Researcher: Which surface of the target does this binder cover? The target is the CBS domain-containing protein DDB_G0289609 from Dictyostelium discoideum, and the binder is an antibody Fv.

Target sequence: MKVLVKQLMSKSLFTINLDTTLDVALKSLNANSIHRLPVVDNDGNLKGIITDRDLRLATDSPFLPENNEDRLEKLRLHKVSSIMKQNPVTIEDFSPVVEAAKLMRVTNVGGLPVLDKKGRLIGMVTRSDLLDLLIKVLEPVPPQS

Starting binder: VH: QVQLQESGPGLVKPSETLSLTCTVSGFSVSDYDLHWVRQAPGKGLEWLGVIDTKGFKFYNTPFTSRLTISVDTSKNQFSLKLSSVTAADTAVYYCAREDDNVFDHWGQGTLVTVSS VL: EIVLTQSPDFQSVTPKEKVTITCRASQSVGAALHWYQQKPDQSPKLLIKHADELESGIPSRFSGSGSGTDFTLTINSLEAEDAATYYCQQGHRYPETFGQGTKLEIK

A model of the two together, with the target as the first chain:
């Protein structure tokens, strides 16, 4: 079975700008129940990716025990560009999903920004998307009459 | 200025192919994702499928074996073919343009009745 | 497939009252949830895009809110002309889907 990334990806992206502060990034992840955000410049060009794990690590200093209000205040002081993963691994929309799966495994990432042939950011495909596809493929098909 | 208009036979016999054309004006069919949606009498909206600006097509699961969406850029039209129709395919058929992930313009709709 | 469940299915409403219609998605659609109005024998008309953005030309008594899985369309002072069926729609993932519809009637 050949399934293309474009068939599986989320098409409506939440993105954030390089200058976005970490507290706003965290609020966006939580409000939309997502685990990663592409980071773009003012022209919409992909520059990085930031995850909920990246934000937790930025606030979970082993030297300073903090409460939630202190974490939020520190997050407001820093921009996503300071901690984002630069030059994230990407995939093209017409790639087979199996290539997305291989790439996620080799690079140990949970999600890939999807680009068109012109390099424009058009979607996101994640490990959860791959699991959903696996479940759909493995579920019994009702008999046709 | 932007307009979409469905056309085609209003009556189709069971087991035959339903064929509709959407003629557009005010934009090029090559510049927007183009959709078909239908609505059985007294029922809700049902998404049928899409053709995008690069020729990518996706058909809703119940229709994957019967549905064909195509575009004719020279006539500024796109079309729907639904094979092996039954009475369950009786509906108003709409064409729609997608801009920014929303259906911003719809045709007026055309009723297709599947009856002997 | 993302299932959109609207509530209520039907409501009879007095003019000038506030009306709230909900749409619940079976999985997150982010903000890619849109609202359409359909009057009898007419095509659907876009009201709200991206959960909370009012489409140009739509009266300000209409508003939308929500993100993720829970969304609301509000009509803040129902007019007689608002009698229609309302649909939510997600464009987040293929296949795109609509809610089952909410019919509003005027008492």
């Amino acid at each position: 079975m050949k399934v293309l990334v474009k068939q599986l990806m989320s098409k409506s992206l939440f993105t954030i700008n390089l200058d976005t502060t970490l507290d706003v990034a965290l609020k966006s992840l939580n409000a939309n129940s997502i685990h990663r955000l592409p980071v773009v410049d003012n022209d919409g060009n992909l520059k990085g990716i930031i995850t909920d794990r990246d934000l937790r690590l930025a606030t979970d200093s082993p030297f300073l025990p903090e409460n939630n209000e202190d974490r939020l205040e520190k997050l407001r002081l820093h921009k996503v560009s300071s901690i984002m993963k630069q030059n994230p691994v990407t995939i093209e929309d017409f790639s087979p999903v199996v290539e997305a799966a291989k790439l996620m495994r080799v690079t140990n990432v949970g999600g890939l920004p999807v680009l068109d042939k012109k390099g424009r950011l058009i979607g996101m495909v994640t490990r959860s998307d791959l699991l959903d596809l696996l479940i759909k493929v493995l579920e019994p098909v009702p008999p046709q009459s | 200025q932007v307009q979409l208009q469905e056309s085609g036979p209003g009556l189709v016999k069971p087991s035959e192919t339903l064929s509709l054309t959407c003629t557009v004006s005010g934009f090029s069919v090559s510049d927007y994702d183009l959709h078909w949606v239908r609505q059985a009498p007294g029922k809700g909206l049902e998404w049928l499928g899409v053709i995008d600006t690069k020729g990518f097509k996706f058909y809703n699961t119940p229709f994957t074996s019967r549905l064909t969406i195509s575009v004719d850029t020279s006539k500024n039209q796109f079309s729907l073919k639904l094979s092996s129709v039954t009475a369950a395919d009786t509906a108003v058929y709409y064409c729609a343009r997608e801009d920014d992930n929303v259906f911003d313009h719809w045709g007026q709709g055309t009723l297709v009745t599947v009856s002997s | 497939e993302i299932v959109l469940t609207q509530s209520p299915d039907f409501q009879s409403v007095t003019p000038k009252e506030k009306v709230t219609i909900t749409c619940r998605a079976s999985q997150s659609v982010g903000a890619a949830l849109h609202w359409y109005q359909q009057k009898p024998d007419q095509s659907p008309k876009l009201l709200i895009k991206h959960a909370d953005e009012l489409e140009s030309g739509i009266p300000s008594r209409f508003s939308g809110s929500g993100s993720g899985t829970d969304f609301t369309l509000t009509i803040n002072s129902l007019e007689a002309e608002d009698a229609a069926t309302y649909y939510c729609q997600q464009g987040h993932r293929y296949p795109e889907t609509f809610g089952q519809g909410t019919k509003l009637e005027i008492k």

Modeller: It covers a helix and loop near the target's N-terminus, plus neighbouring residues. Heavy Phe56 rests against target Lys6, Gln7 and Phe94, while the third light-chain binding loop runs along target Ser10 and Lys11. Numbering is sequential along each chain, and binder residues are labelled heavy or light. All structures and binding effects here are computed; none is measured.

Researcher: What would you expect heavy Phe56 to Arg to do to binding, if anything?

Modeller: Probably weaken it greatly. A flexible cation replaces the ring beside target Lys6, Gln7 and Phe94. The candidate cannot be placed reliably, so lost packing is only an inference.

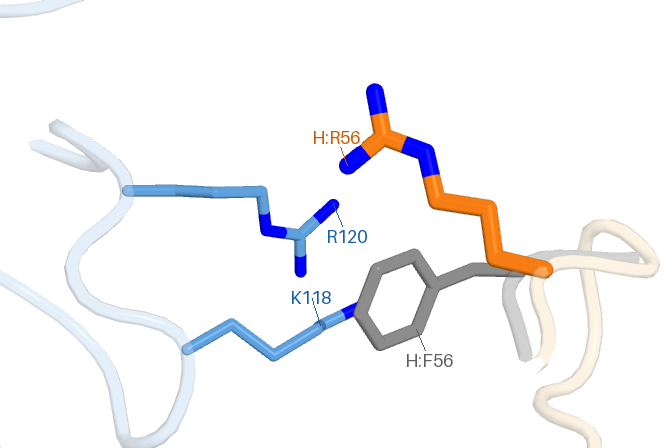
Heavy Phe56 to Arg, with the old binder laid onto the new pose, the old side chain gray, the new one orange, and target Lys118 and Arg120 blue. Only one of the repeated predictions is pictured each time, with dashes for its possible hydrogen bonds; the description keeps to bonds found in a majority of the models.

Researcher: Does heavy Phe56 to Tyr, with light Gly91 to Ser, outperform the incumbent, our best design so far?

Modeller: No, it is predicted to underperform badly. The swaps add hydroxyls at the heavy-chain ring and where the light backbone hydrogen-bonds to target Lys11. No dependable structure emerges, and neither swap can be blamed alone.

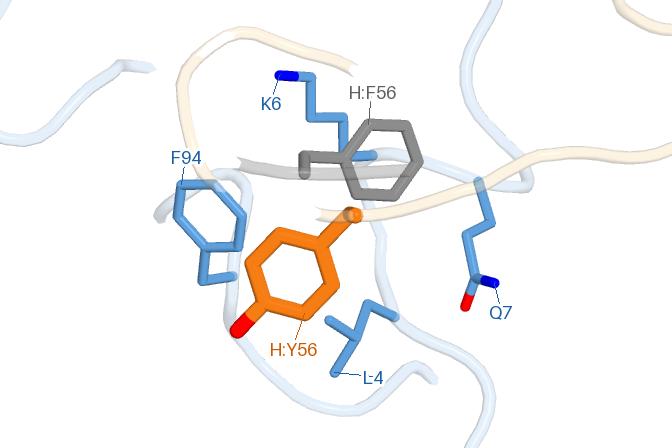
Heavy Phe56 to Tyr, with target Leu4, Lys6, Gln7 and Phe94.

Researcher: Would heavy Lys54 to Asp outcompete the incumbent?

Modeller: Yes, it is expected to, and it becomes the incumbent. The lysine sits near target Arg120, a like charge. Aspartate keeps the contact with target Phe94 and forms a salt bridge to target Lys117. That plausibly outweighs approaching target Asp93 and losing light Ser28's hydrogen bond to target Asn32.

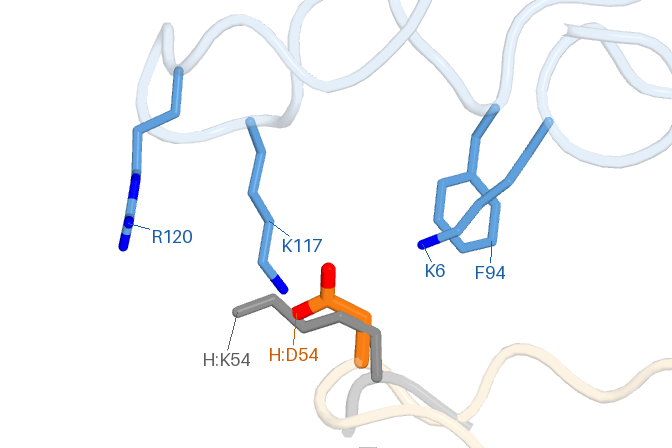
Heavy Lys54 to Asp, with target Phe94, Lys117 and Arg120.

Researcher: Does heavy Asp54 to Glu, with light Gly91 to Trp, give better affinity?

Modeller: Yes, better predicted affinity, and both swaps carry forward. Tryptophan keeps the backbone hydrogen bond to target Lys11 and adds packing against target Lys11 and Ser12. Glutamate gives up target Phe94 and Lys117 and lies near the acidic target Asp93 and Asp116, while light Ala31 leaves target Phe14. This candidate alone cannot say which swap helps.

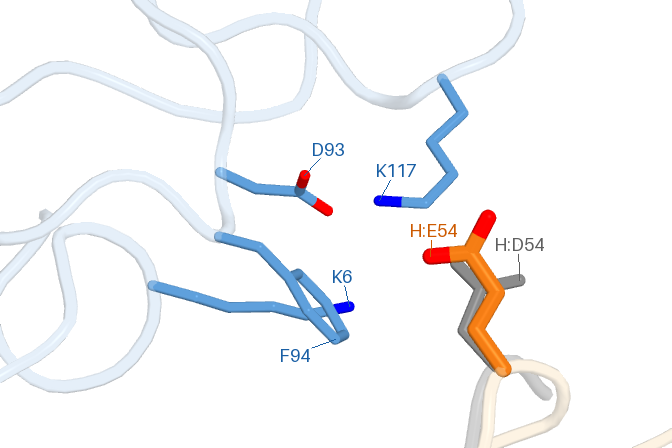
Heavy Asp54 to Glu, with target Asp93, Phe94 and Lys117.

Researcher: Suppose someone swaps light Trp91 to Gln. Would that be an upgrade?

Modeller: No, more of a wash in the predictions, so the incumbent stays. Glutamine only grazes target Lys11, losing the packing and backbone bond. Heavy Glu54 gains packing and a hydrogen bond at target Lys117, which may compensate.

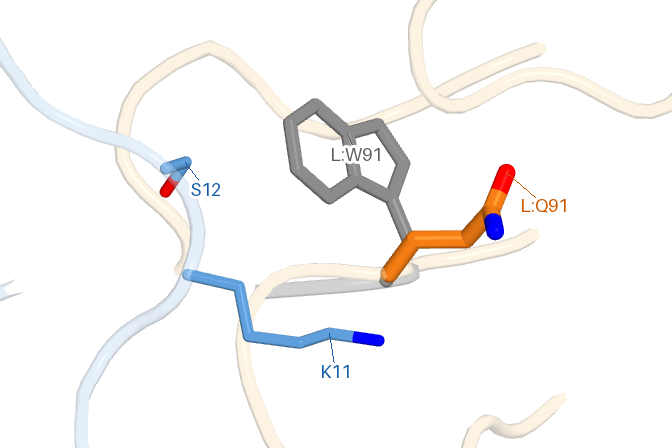
Light Trp91 to Gln, with target Lys11 and Ser12.

Researcher: What would you expect from heavy Phe56 to Arg on the present incumbent?

Modeller: Much weaker predicted binding. Arginine still meets target Phe94 and pairs with target Asp93, but abandons target Lys6 and Gln7. Heavy Asp52's salt bridge to target Lys6 goes too, as does light Trp91's backbone bond. One new ion pair apparently cannot repay those losses.

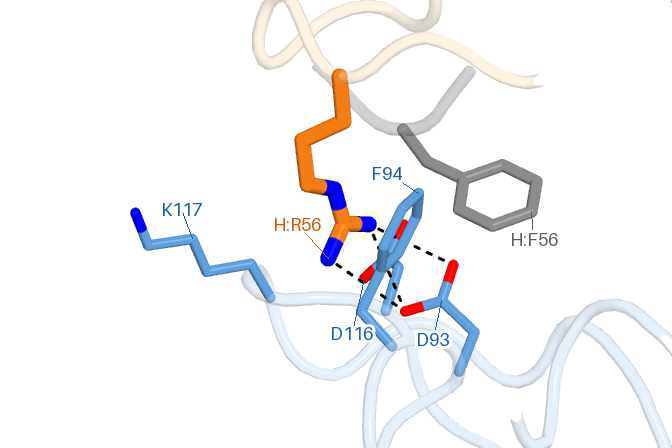
Heavy Phe56 to Arg, with the old binder laid onto the new pose, beside target Asp93 and Phe94.

Researcher: Does heavy Glu54 to Ser outperform the incumbent?

Modeller: No, they are predicted to perform alike, so glutamate stays. Serine removes the charge near target Asp93 and Asp116 but merely brushes target Lys6 and Phe94, and light Trp91 loses its backbone bond. A negative charge seems unnecessary here.

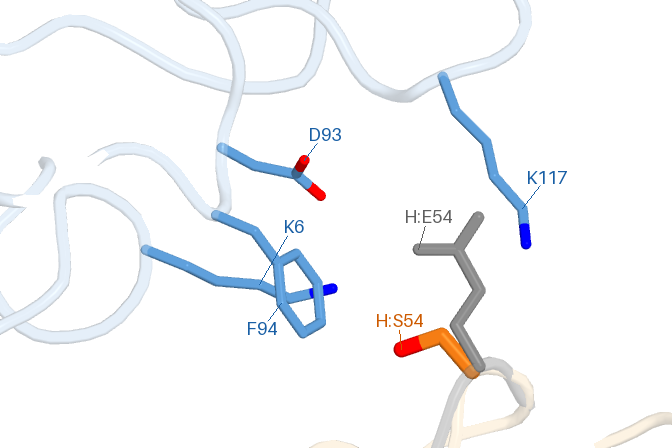
Heavy Glu54 to Ser, with target Lys6, Asp93 and Phe94.

Researcher: Would heavy Phe56 to Tyr, with light Trp91 to Gly, outcompete the incumbent?

Modeller: No, it is expected to lose heavily. Tyrosine keeps target Phe94 but trades target Lys6 and Gln7 for target Leu4. Glycine hardly reaches target Lys11, and light His92 stops packing against target Ser12. Heavy Asp52 and Glu54 gain contacts, apparently too little to compensate. Either swap could be responsible.

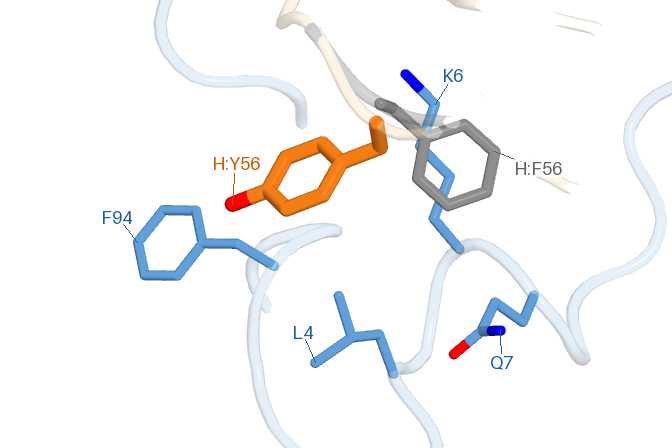
Heavy Phe56 to Tyr, beside target Leu4, Lys6, Gln7 and Phe94.

Researcher: Does heavy Val102 to Ala give better affinity?

Modeller: No, about equal predicted affinity, so valine remains. This position, in the third heavy-chain binding loop, makes no consistent target contact with either side chain. Light Ala31 regains target Phe14 and light Ser67 hydrogen-bonds to target Asn32, without evident benefit.

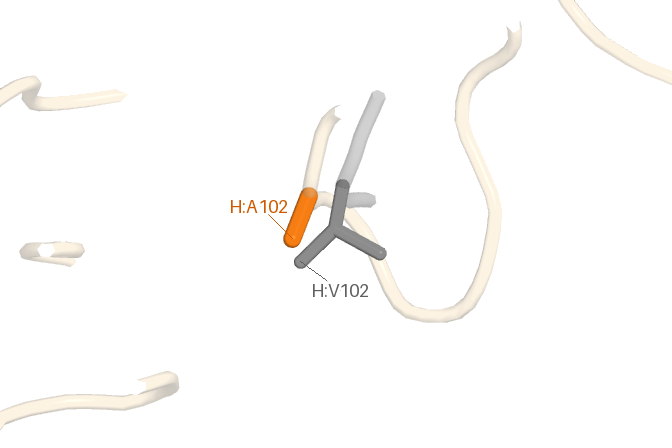
Heavy Val102 to Ala, with no target residue close enough to draw.

Researcher: Suppose someone swaps light Trp91 to Asp and light His92 to Gly. Is that an upgrade?

Modeller: No, a predicted downgrade. Both backbone bonds to target Lys11 survive, but the rings' packing along target Ser10, Lys11 and Ser12 disappears, along with histidine's hydrogen bond to target Ser12. New hydrogen bonds from light Ser28 and Ser67 to target Asn32, and light Val29 to target Ser12, seem insufficient.

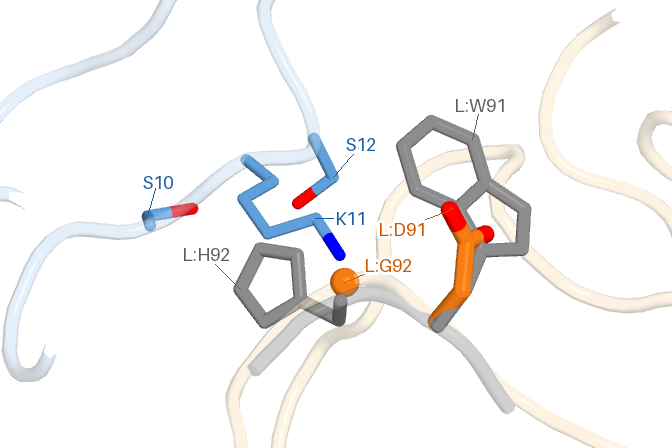
Light Trp91 to Asp and light His92 to Gly, with target Ser10, Lys11 and Ser12.

Researcher: What would you expect light Trp91 to Asp to do alone?

Modeller: Probably weaken binding severely. Aspartate scarcely contacts target Lys11 despite their opposite charges, and light His92 loses its packing against target Ser10 and Ser12. A carboxylate may be costly to bury without a well-placed partner. The previous candidate suffers less, so light Gly92 may help the loop accommodate it.

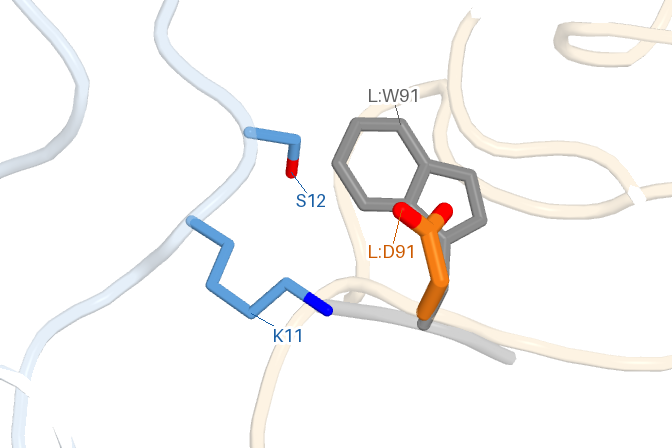
Light Trp91 to Asp, with target Lys11 and Ser12.

Researcher: Does light Trp91 to Gly alone outperform the incumbent?

Modeller: No, their computed binding is alike, and tryptophan stays. Glycine keeps the backbone bond to target Lys11 without the packing, while heavy Glu54 engages target Lys117 and light Ala31 regains target Phe14. The large ring therefore looks dispensable, which implicates heavy Tyr56 in the earlier pairing with this swap.

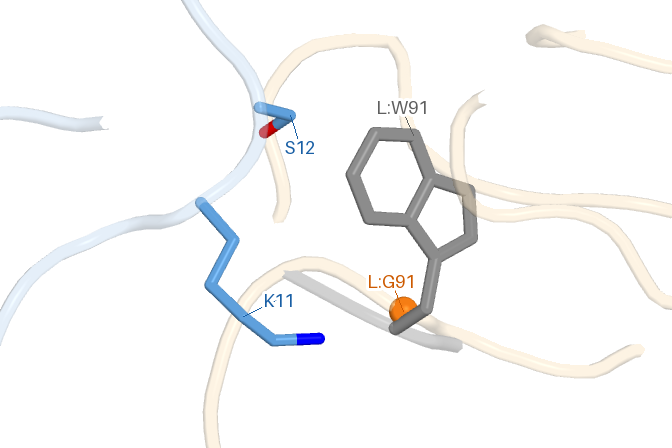
Light Trp91 to Gly, with target Lys11 and Ser12.

Researcher: Would heavy Phe56 to Gln outcompete the incumbent?

Modeller: No, it is predicted to lose by a wide margin. Glutamine holds target Phe94 but releases target Lys6 and Gln7. Although heavy Phe58 picks up target Lys6 and heavy Glu54 pairs with target Lys117, a polar amide seems a poor substitute for the flat, nonpolar ring.

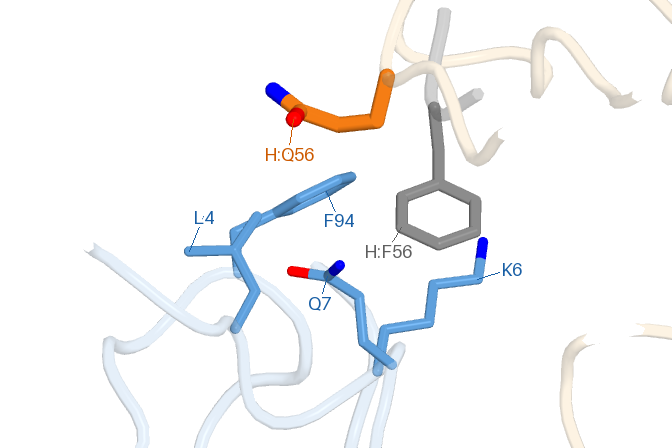
Heavy Phe56 to Gln, with target Lys6, Gln7 and Phe94.

Researcher: Does heavy Asp52 to Trp give better affinity?

Modeller: No, about equal modelled affinity, so aspartate stays. Its salt bridge to target Lys6 gives way to packing against target Lys6, Gln7 and Phe94. Heavy Phe56 cedes the first two and meets target Leu4. One aromatic ring may be covering for another.

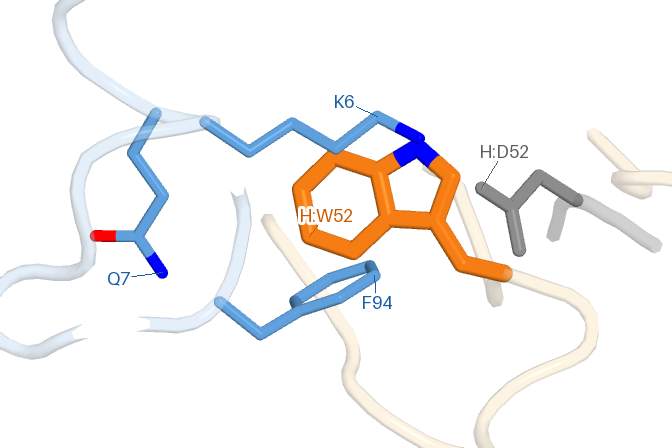
Heavy Asp52 to Trp, with target Lys6, Gln7 and Phe94.

Researcher: Suppose someone swaps heavy Phe56 to Lys. Would that be an upgrade?

Modeller: No, a large predicted downgrade. The ring against target Lys6, Gln7 and Phe94 is gone, and the new arrangement is too uncertain to describe. The result fits a preference for nonpolar packing here.

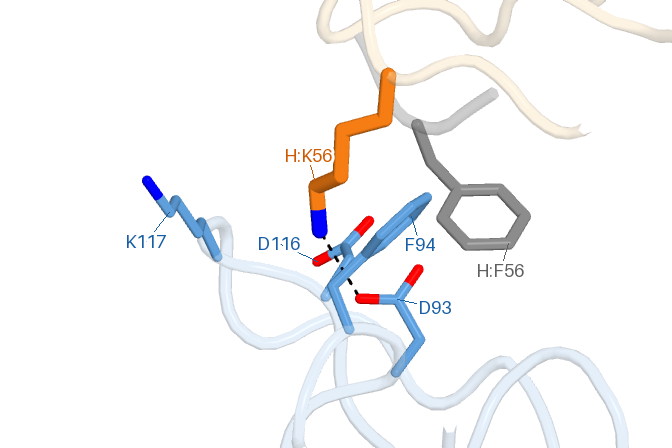
Heavy Phe56 to Lys, with the old binder laid onto the new pose, beside target Asp93, Phe94, Asp116 and Lys117.

Researcher: What would you expect light Gly30 to Asn to do?

Modeller: Strengthen predicted binding, and this candidate becomes the incumbent. Glycine, in the first light-chain binding loop, only skims target Phe14. Asparagine lies against that ring and hydrogen-bonds to both the backbone and side chain of target Ser12. Its amide can donate and accept hydrogen bonds, which plausibly suits this target loop.

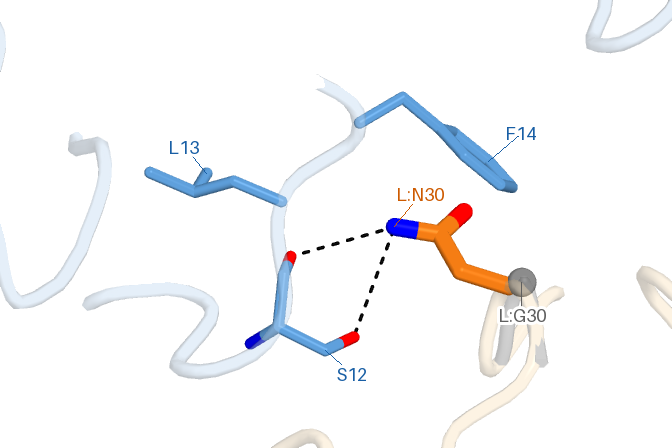
Light Gly30 to Asn, with target Ser12, Leu13 and Phe14.

Researcher: Does heavy Glu54 to Tyr outperform that incumbent?

Modeller: No, it is predicted to fall far short. Tyrosine removes the like charge near target Asp93, nestles against target Asp93, Phe94 and Lys117, and hydrogen-bonds to the first and last. However, heavy Phe56 loses target Lys6, Gln7 and Phe94, meeting target Leu4 instead. The local gains probably cost a more valuable contact nearby.

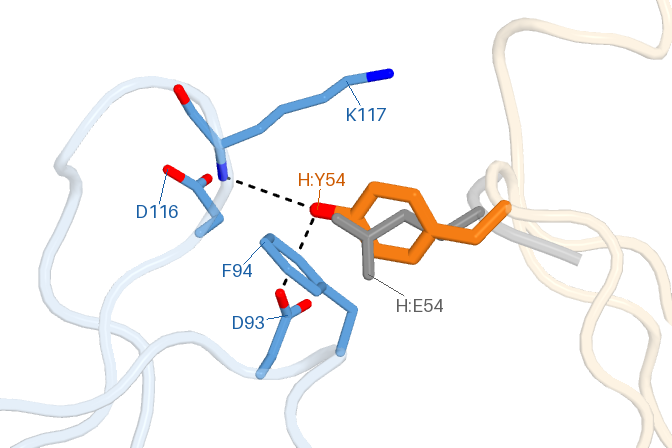
Heavy Glu54 to Tyr, with the old binder laid onto the new pose, beside target Asp93, Phe94 and Lys117.

Researcher: Which design is best overall?

Modeller: The one carrying heavy Lys54 to Glu, light Gly30 to Asn and light Gly91 to Trp. Its predicted binding is far better than the starting design's, and its interface is modelled confidently.

Final binder: VH: QVQLQESGPGLVKPSETLSLTCTVSGFSVSDYDLHWVRQAPGKGLEWLGVIDTEGFKFYNTPFTSRLTISVDTSKNQFSLKLSSVTAADTAVYYCAREDDNVFDHWGQGTLVTVSS VL: EIVLTQSPDFQSVTPKEKVTITCRASQSVNAALHWYQQKPDQSPKLLIKHADELESGIPSRFSGSGSGTDFTLTINSLEAEDAATYYCQQWHRYPETFGQGTKLEIK

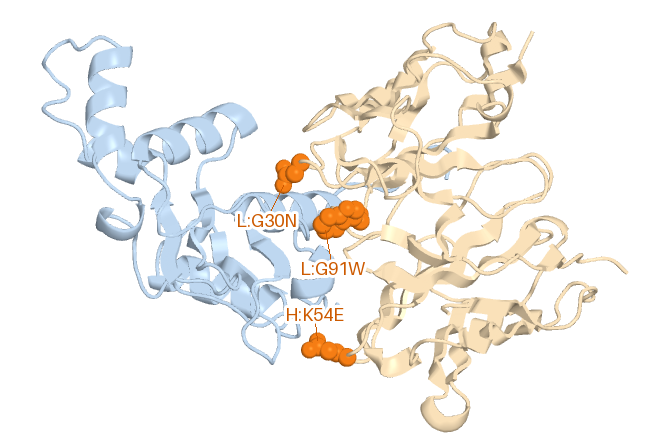
The final complex, with the target pale blue, the binder pale orange and side chains that differ from the start as orange spheres.

Researcher: What does this target want from a binder?

Modeller: The predictions favor phenylalanine at heavy 56, against target Lys6, Gln7 and Phe94, and asparagine at light 30, beside target Ser12 and Phe14. Heavy 52 accepts aspartate or tryptophan, heavy 54 glutamate or serine, and light 91 tryptophan, glutamine or glycine.

The favored design also keeps light His92 along target Ser10 to Ser12. Light Tyr94 and Glu96 hold target Lys11, light Arg93 pairs with target Asp129, and heavy Phe58 meets target Gln7, though no swap tests those four.

The predictions disfavor charged or polar replacements at heavy 56, probably including tyrosine, as well as lysine or tyrosine at heavy 54 and aspartate at light 91. Above all, they favor keeping an aromatic ring against target Lys6, Gln7 and Phe94 when contacts are added elsewhere.